The target is the flagellar protein FlgN from Paenibacillus.

Target sequence: MAEVEEQLLDSCKRLVAIQQKQLQIAQLERYDTQIDDIYQLEAPKLEQQKNIDSIRVATADFTLLSSHAEAKLLNSIEELRSLNDQLQFIISQWYDENSRSMRQVSVQRKTLQSYGGMYSNDVISYYIDSKN

Starting minibinder: MKKEKKEERKKIKFEYKELRLEFIDYLLYIFEILLEFFSGSGGSNYDYIEYALEVVKDILRKARIQDIIFEEEE

Predicted complex (target, then binder):
């Protein structure tokens, strides 16, 4: 059980590290390769998800985390959420910038839009037709 | 050149949309898996993660509904 806890925590740390790398790539100003480089990191992320899911299935009926493992797992969960929020914010800025450029070039519609709310915590609230 | 640039921007916009949805979907999936490890202990940590998971589910549902509406308007 202690060895299983270490495997779980190690996989979660690796997920955090991979997502940190995706965020670092997203923060670069190299628009031509950023998306491809971020997508290349999805495969190793999926591997860690599969490892974690295998551990979950193997221990489903008798898992009780130690207090140490529980605290570390919760920290990893909070880090994954924070990294995801930051990635969502950056991707939403890319989306908004690209939509504005298309409006200036073409006379069409909009609704792709999208954006007064670039500082909303919720990347998705922009999607919900909160106004322009 | 102008036509090619417009087509490239449409492709980039589609890729940003797909990437954003994929990250939200990923967060939902991993939180559902991780919540199971707290089920034996119960208590405030389980409730906190379950609440966070509910928020992510709601965000994803709204994002998918909004994408459908936008595509129909195009």
């Amino acid at each position: 059980m202690a060895e299983v806890e270490e495997q779980l925590l190690d996989s979660c740390k690796r997920l955090v590290a991979i997502q940190q790398k995706q965020l670092q790539i997203a923060q670069l100003e190299r628009y031509d390769t950023q998306i491809d480089d971020i997508y290349q990191l999805e495969a190793p992320k999926l591997e860690q998800q599969k490892n974690i899911d295998s551990i979950r299935v193997a221990t489903a009926d008798f898992t009780l985390l130690s207090s140490h493992a529980e605290a570390k797992l919760l920290n990893s969960i909070e880090e994954l959420r924070s990294l995801n929020d930051q990635l969502q914010f950056i991707i939403s800025q890319w989306y908004d910038e690209n939509s504005r450029s298309m409006r200036q070039v073409s006379v069409q519609r909009k609704t792709l839009q999208s954006y007064g709310g670039m500082y909303s915590n919720d990347v998705i609230s922009y999607y919900i037709d909160s106004k322009n | 050149m102008k036509k090619e640039k417009k087509e490239e921007r449409k492709k980039i916009k589609f890729e940003y949309k797909e990437l954003r949805l994929e990250f939200i979907d990923y967060l939902l999936y991993i939180f559902e898996i991780l919540l199971e490890f707290f089920s034996g202990s119960g208590g405030s940590n389980y409730d906190y993660i379950e609440y966070a998971l509910e928020v992510v589910k709601d965000i994803l549902r709204k994002a998918r509904i909004q994408d459908i509406i936008f595509e129909e308007e195009e």

All structures and outcomes here are model predictions, and none has been checked by experiment.

## Trial 1: L19E

The first mutation was L19E, at a leucine in the binder's first helix that rested against the target's I38, Y39 and I91. Predicted affinity fell sharply from the baseline, meaning the best design so far, and no reliable complex emerged. Burying a charge in this greasy patch was probably too costly.

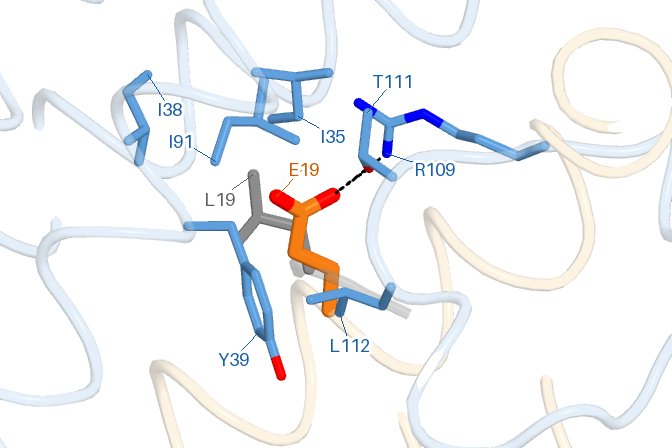
L19E near the target's I38, Y39 and I91, with the old side chain gray, the new one orange and target residues blue. These views use one predicted model apiece and draw its polar contacts as dashes; the text counts only contacts that most of the models share.

## Trial 2: E15D, F37Y, G40A

Binder E15 touched the target's I35, F37 sat among L8, I55, R56, L65 and L73, and G40 grazed T63 and L64. The binder bearing E15D, F37Y and G40A was predicted to stick far worse than the baseline. Its position was uncertain. A hydroxyl in F37's largely hydrophobic pocket is one suspect among three changes.

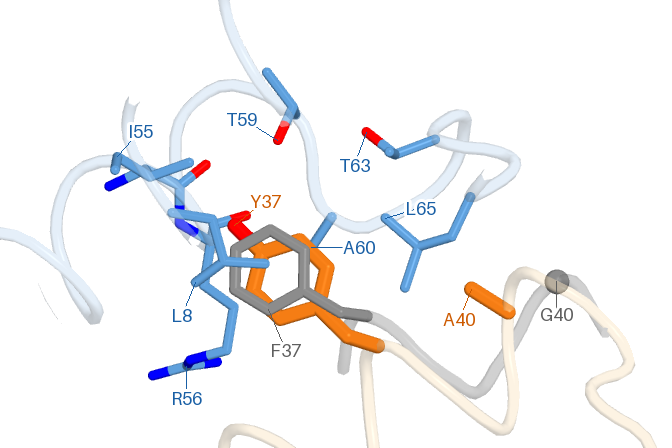
F37Y and G40A beside the target's L8, I55, R56, T63 and L65.

## Trial 3: R9K, Y26F

Binder R9 hydrogen-bonded to the target's N98 through a backbone atom, while Y26 lay against K45 and Q49. As I read the prediction, R9K with Y26F was a gain for binding, and it became the baseline. K9 met the target's M102, and F26 added L15, Q19 and L80 to the tyrosine's contacts. Losing the hydroxyl may have let the ring settle closer to those leucines.

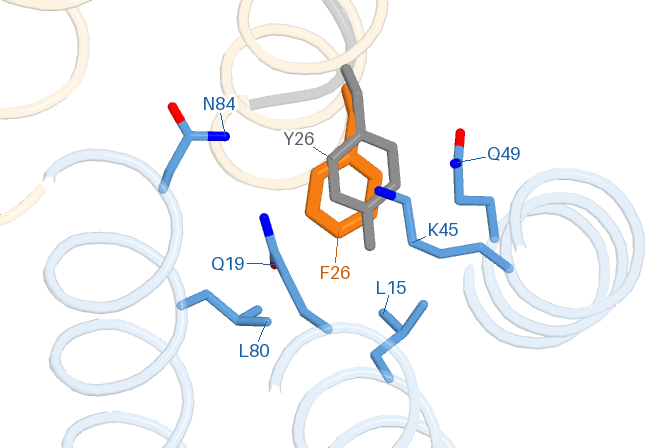
Y26F among the target's L15, Q19, K45, Q49 and L80.

## Trial 4: F26N, I33E

F26N replaced that new ring, and I33E replaced a binder isoleucine touching the target's I52, D53 and R56. The pair is worth a look because it severely impaired predicted binding. No dependable pose remained. Asparagine probably could not fill the ring's space, and glutamate may have repelled the target's D53.

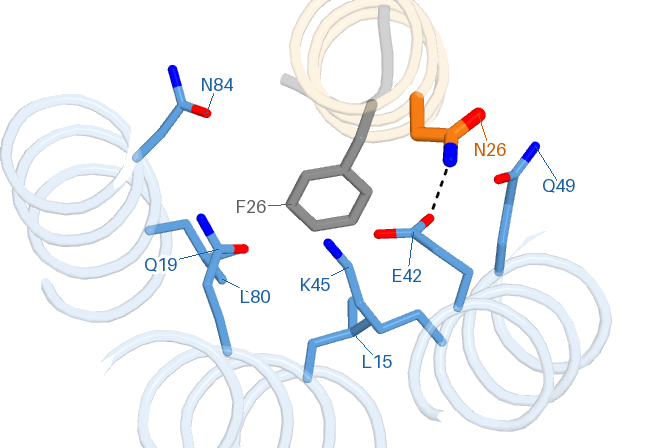
F26N near the target's L15, Q19, K45, Q49 and L80.

## Trial 5: Y29F, G40Y

Binder Y29 leaned on the target's Q49, and G40 brushed T63. Carrying Y29F and G40Y, the modelled complex appeared less stable than the baseline. F29 added the target's I52, while Y40 only skimmed L64. The binder shifted, its L27 losing the target's L80 and N84 and its I30 losing L15, which perhaps outweighed the gains.

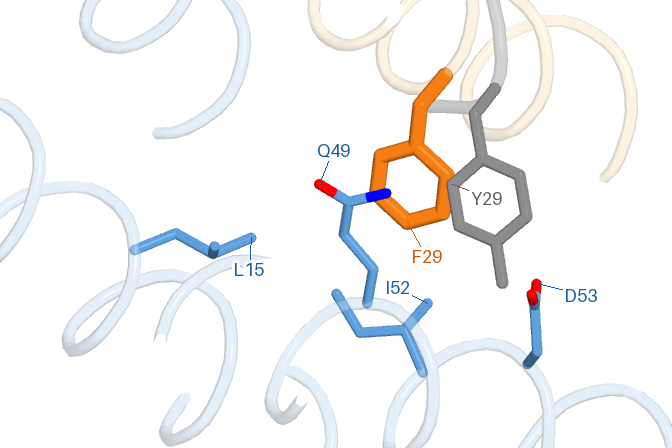
Y29F beside the target's Q49 and I52, with the old binder overlaid on the new pose.

## Trial 6: L19V, F23Y, F26N

L19V, F23Y and F26N altered neighboring turns of the first helix. Binder L19 touched the target's I35, I38, Y39 and I91, F23 touched Q22, I38, L87 and I91, and F26 occupied its site by L15 and L80. Predicted affinity plunged, and the binder could not be placed reliably. Shrinking two nonpolar side chains and making a third more polar likely disrupted the packing.

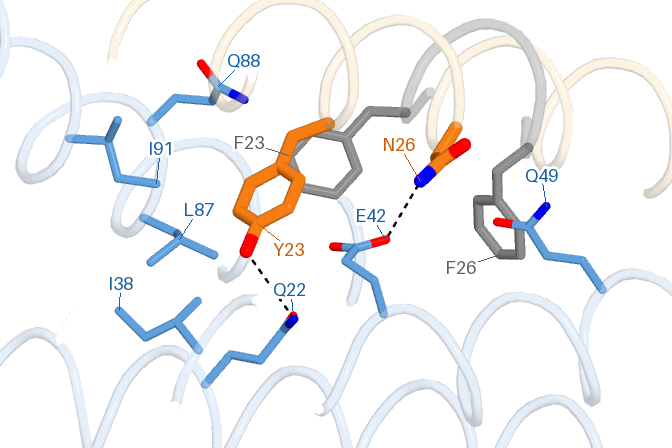
F23Y and F26N near the target's Q22, I38, Q49, L87 and I91.

## Trial 7: F26T, L34I, S41R

Besides F26, this trial changed binder L34, which contacted the target's C12, L73 and I77, and S41, which hydrogen-bonded to E70. With F26T, L34I and S41R, the binder was expected to hold far less well than the baseline. No convincing pose was found. Threonine and isoleucine branch near the backbone and may have fitted poorly, though the arginine could also be responsible.

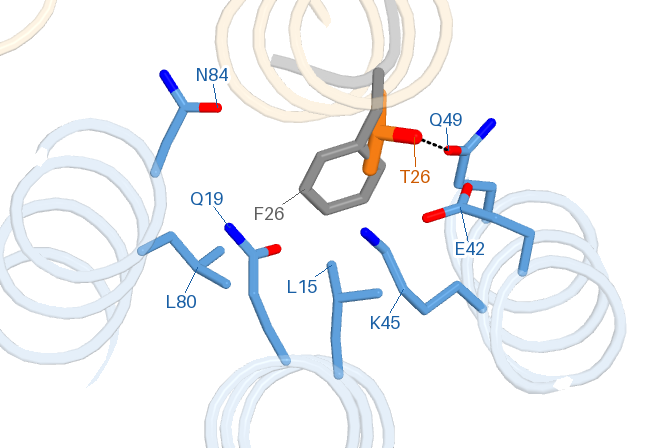
F26T near the target's L15, Q19, K45, Q49 and L80.

## Trial 8: G40I, Y48F

Binder G40 lay at the edge of the target's T63. Y48, in the second helix, touched the target's L74 and E78 and hydrogen-bonded to R81. To my eye, G40I with Y48F was a major loss for predicted binding. The pose became unreliable. Phenylalanine lacks the hydrogen-bonding hydroxyl, but these modest contacts do not explain so large a drop.

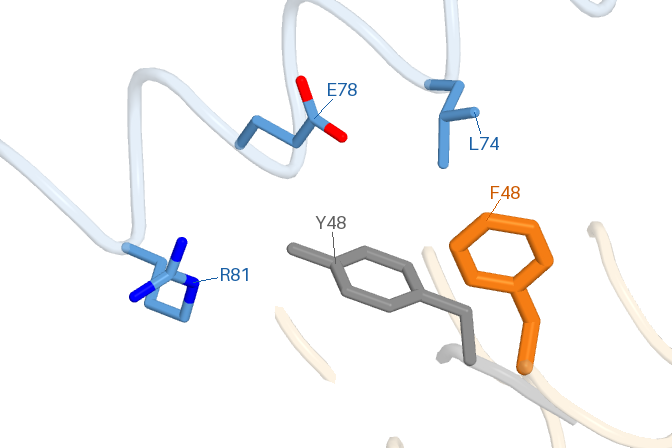
Y48F beside the target's L74, E78 and R81.

## Trial 9: Y29L, F37V

Y29L and F37V removed two binder rings, one against the target's Q49 and the other in the pocket by L8, I55 and L65. The combination deserves attention because it badly damaged computed binding. There was no trustworthy complex. Valine would probably leave much of the pocket empty, although its effect was not separated from Y29L's.

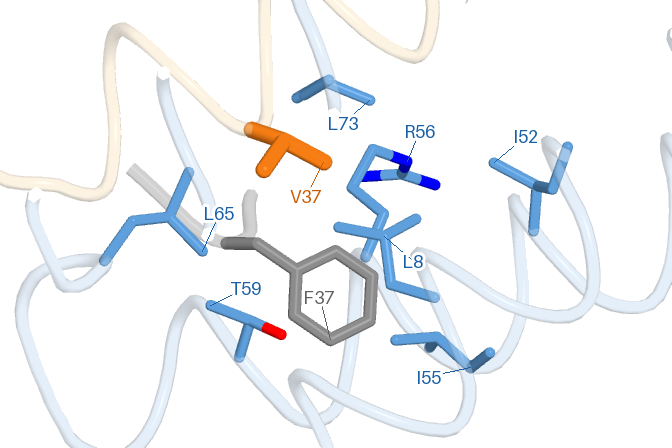
F37V among the target's L8, I55, R56, L65 and L73.

## Trial 10: M1F, Y16F, S39L

Binder Y16 rested on the target's I35 and W94, while M1 and S39 had no lasting target contact. With M1F, Y16F and S39L, the predicted complex looked less stable than the baseline. F1 and L39 stayed clear of the target, and F16 moved to its Y31, I91, S92 and Y95. The accompanying shift cost binder R20 its backbone hydrogen bond with the target's Q88, possibly part of the penalty.

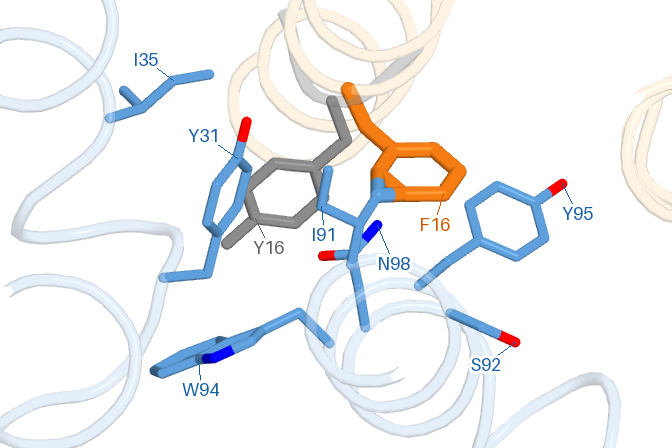
Y16F among the target's Y31, I35, I91, W94 and Y95.

## Trial 11: F26Y

F26Y alone restored the original tyrosine where the binder's phenylalanine touched the target's L15, Q19, K45, Q49 and L80. Predicted affinity fell. Y26 gained a hydrogen bond to the backbone of the target's K45 but lost Q19 and L80. This isolates a benefit of Y26F from trial 3, and suggests that nonpolar packing counted for more here than the hydrogen bond.

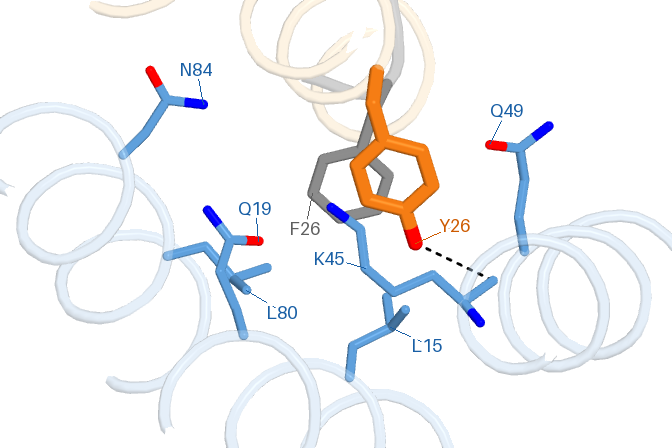
F26Y among the target's L15, Q19, K45, Q49 and L80.

## Trial 12: E22M

E22M replaced a first-helix glutamate that sat close to the target's E42, another negative charge. This binder was predicted to stick better than the baseline, and took its place. M22 nestled against the target's Y39 and E42. The mutation probably both relieved repulsion and supplied a flexible, nonpolar surface for packing.

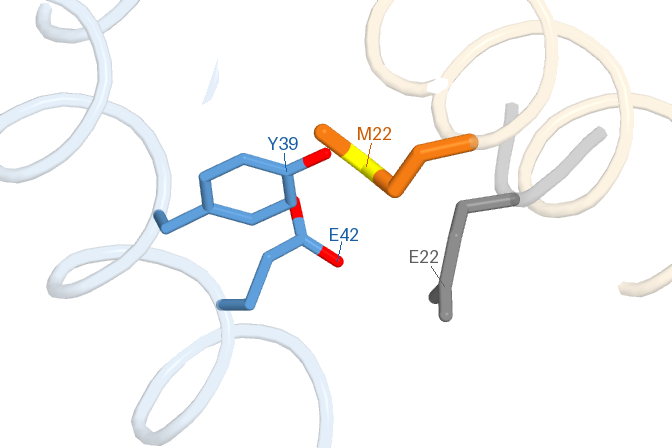
E22M beside the target's Y39 and E42.

## Trial 13: E18N, L34E

Binder E18 just reached the target's Y39, whereas L34 was tucked against C12, L73 and I77. I read E18N with L34E as a heavy loss for predicted binding. The model settled on no credible pose. A charge in L34's hydrophobic surroundings seems the likelier cause.

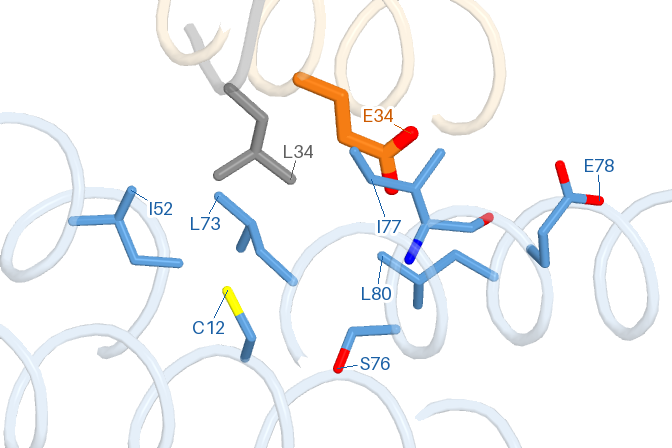
L34E near the target's C12, L73 and I77.

## Trial 14: K9F, E18N, F37A

Binder K9 touched the target's N98 and M102 and hydrogen-bonded to N98 and S101. E18 skimmed the target's Y39, and F37 filled its usual pocket. K9F, E18N and F37A are instructive because together they greatly weakened predicted binding. The binder's placement was again uncertain. Alanine likely left a cavity at position 37, though the other mutations may have contributed.

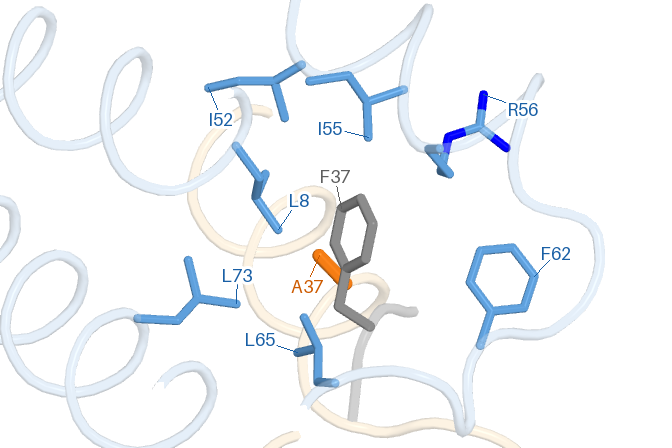
F37A near the target's L8, I55, R56 and L65.

## Trial 15: Y48E, Y51N

In the binder's second helix, Y48 touched and hydrogen-bonded to the target's E78, while Y51 had no stable contact. Carrying Y48E and Y51N, the modelled complex appeared about as stable as the baseline, which was kept. Neither new residue engaged the target steadily. Y48 thus seems dispensable, making its lost hydroxyl a weak explanation for trial 8.

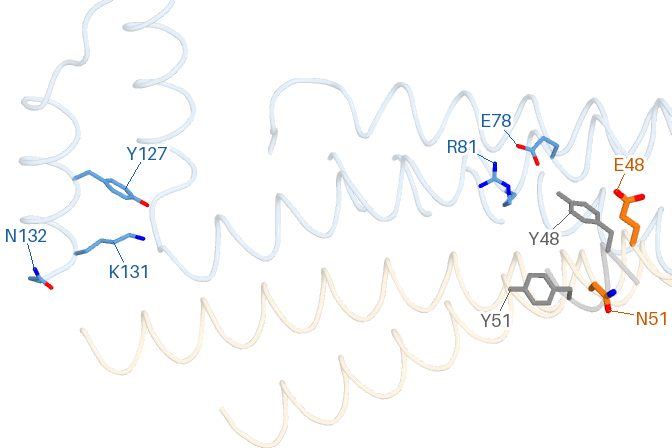
Y48E and Y51N near the target's E78, R81 and Y127.

## Trial 16: K13L, F31L, I49L

K13L, F31L and I49L introduced three leucines. Binder K13 had touched the target's Y95 and hydrogen-bonded to S99, F31 had touched I77, and I49 both L74 and I77. Predicted affinity rose, giving a new baseline. L13 lay against the target's Y95 and N98, L31 only grazed I77, and L49 kept the same partners. Binder R20 and Y48 gained hydrogen bonds to the target's Q88 and R81, respectively. Leucine may suit the aromatic Y95, but no mutation can be credited alone.

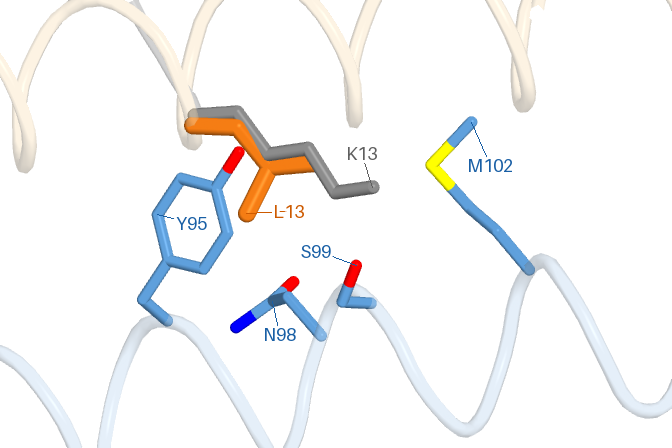
K13L beside the target's Y95, N98 and S99.

## Trial 17: Y16F, R20L, E32K

Binder Y16 hydrogen-bonded to the target's R30 and touched I35, W94, Y95 and N98. R20 hydrogen-bonded to the target's Q88 and touched I91, while E32 had no regular partner. The binder bearing Y16F, R20L and E32K was predicted to stick worse than the baseline. K32 formed a salt bridge with the target's D53, but F16 and L20 made only packing contacts. The lost hydrogen bonds may have allowed the shift that pulled binder F23 off the target's Q22 and I38.

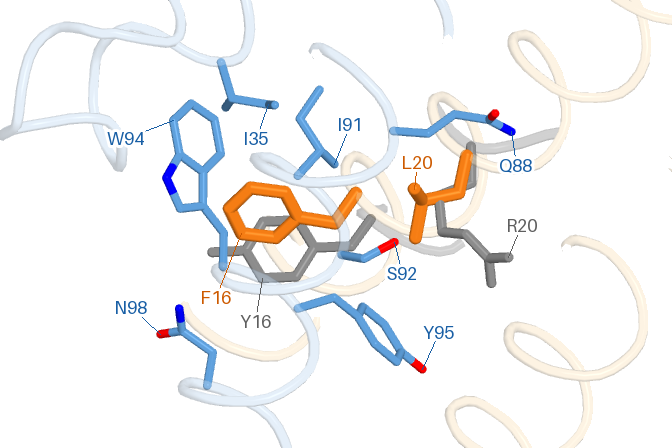
Y16F and R20L near the target's I35, Q88, I91, W94 and Y95.

## Trial 18: R20L, Y29W, A52D

Binder R20 held the target's Q88, Y29 leaned on Q49, and A52 brushed R81. By my reading, R20L, Y29W and A52D amounted to a loss for predicted binding. L20 gave up the hydrogen bonds, W29 spread across the target's L15, I52, D53 and I77, and D52 formed a salt bridge with R81. The binder shifted, and as in trial 5 its L27 and I30 lost the target's N84 and L15. The new contacts apparently did not compensate.

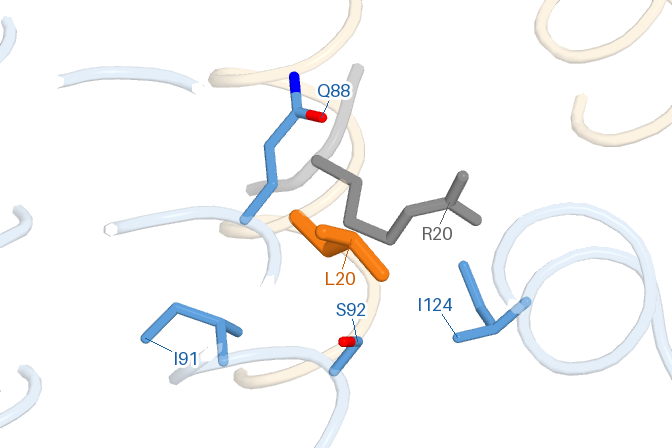
R20L near the target's Q88, I91, S92 and I124.

## What the target wants

The best design came from trial 16 and carried R9K, K13L, E22M, Y26F, F31L and I49L. It was predicted to bind far better than the start, with a confidently modelled interface.

Final sequence: MKKEKKEEKKKILFEYKELRLMFIDFLLYILEILLEFFSGSGGSNYDYLEYALEVVKDILRKARIQDIIFEEEE

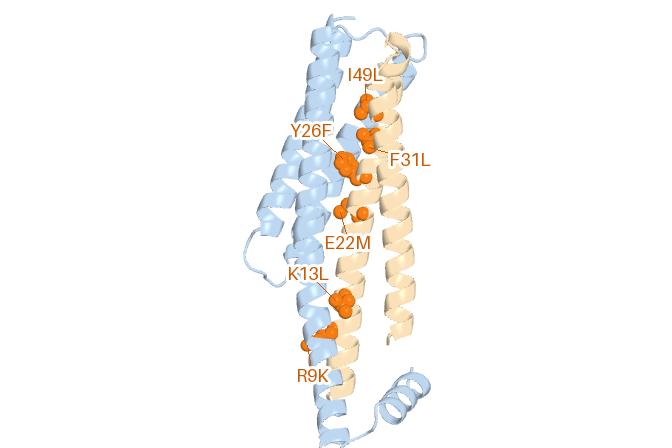
The final complex, with the target pale blue, the binder pale orange and side chains that differ from the start as orange spheres.

The predictions favor a hydrophobic stripe along the binder's first helix: L19 against the target's I38, Y39 and I91, F23 by L87, F26 by L15 and L80, L34 by C12 and I77, and F37 by L8 and I55. Single mutations support leucine over glutamate at 19, phenylalanine over tyrosine at 26, and methionine over glutamate at 22, beside the target's E42.

Evidence from combined mutations is less certain, but favors keeping the rest of that stripe, along with binder Y16 and R20 for their hydrogen bonds to the target's R30 and Q88. Leucines at 13, 31 and 49 were favored as a group, while positions 48 and 51 looked tolerant.

The predictions argue against charged or undersized side chains in the stripe, and against an acid facing the target's E42. They also caution against chasing new contacts at the expense of existing ones: every variant that settled into a shifted pose fared worse, even with an added salt bridge.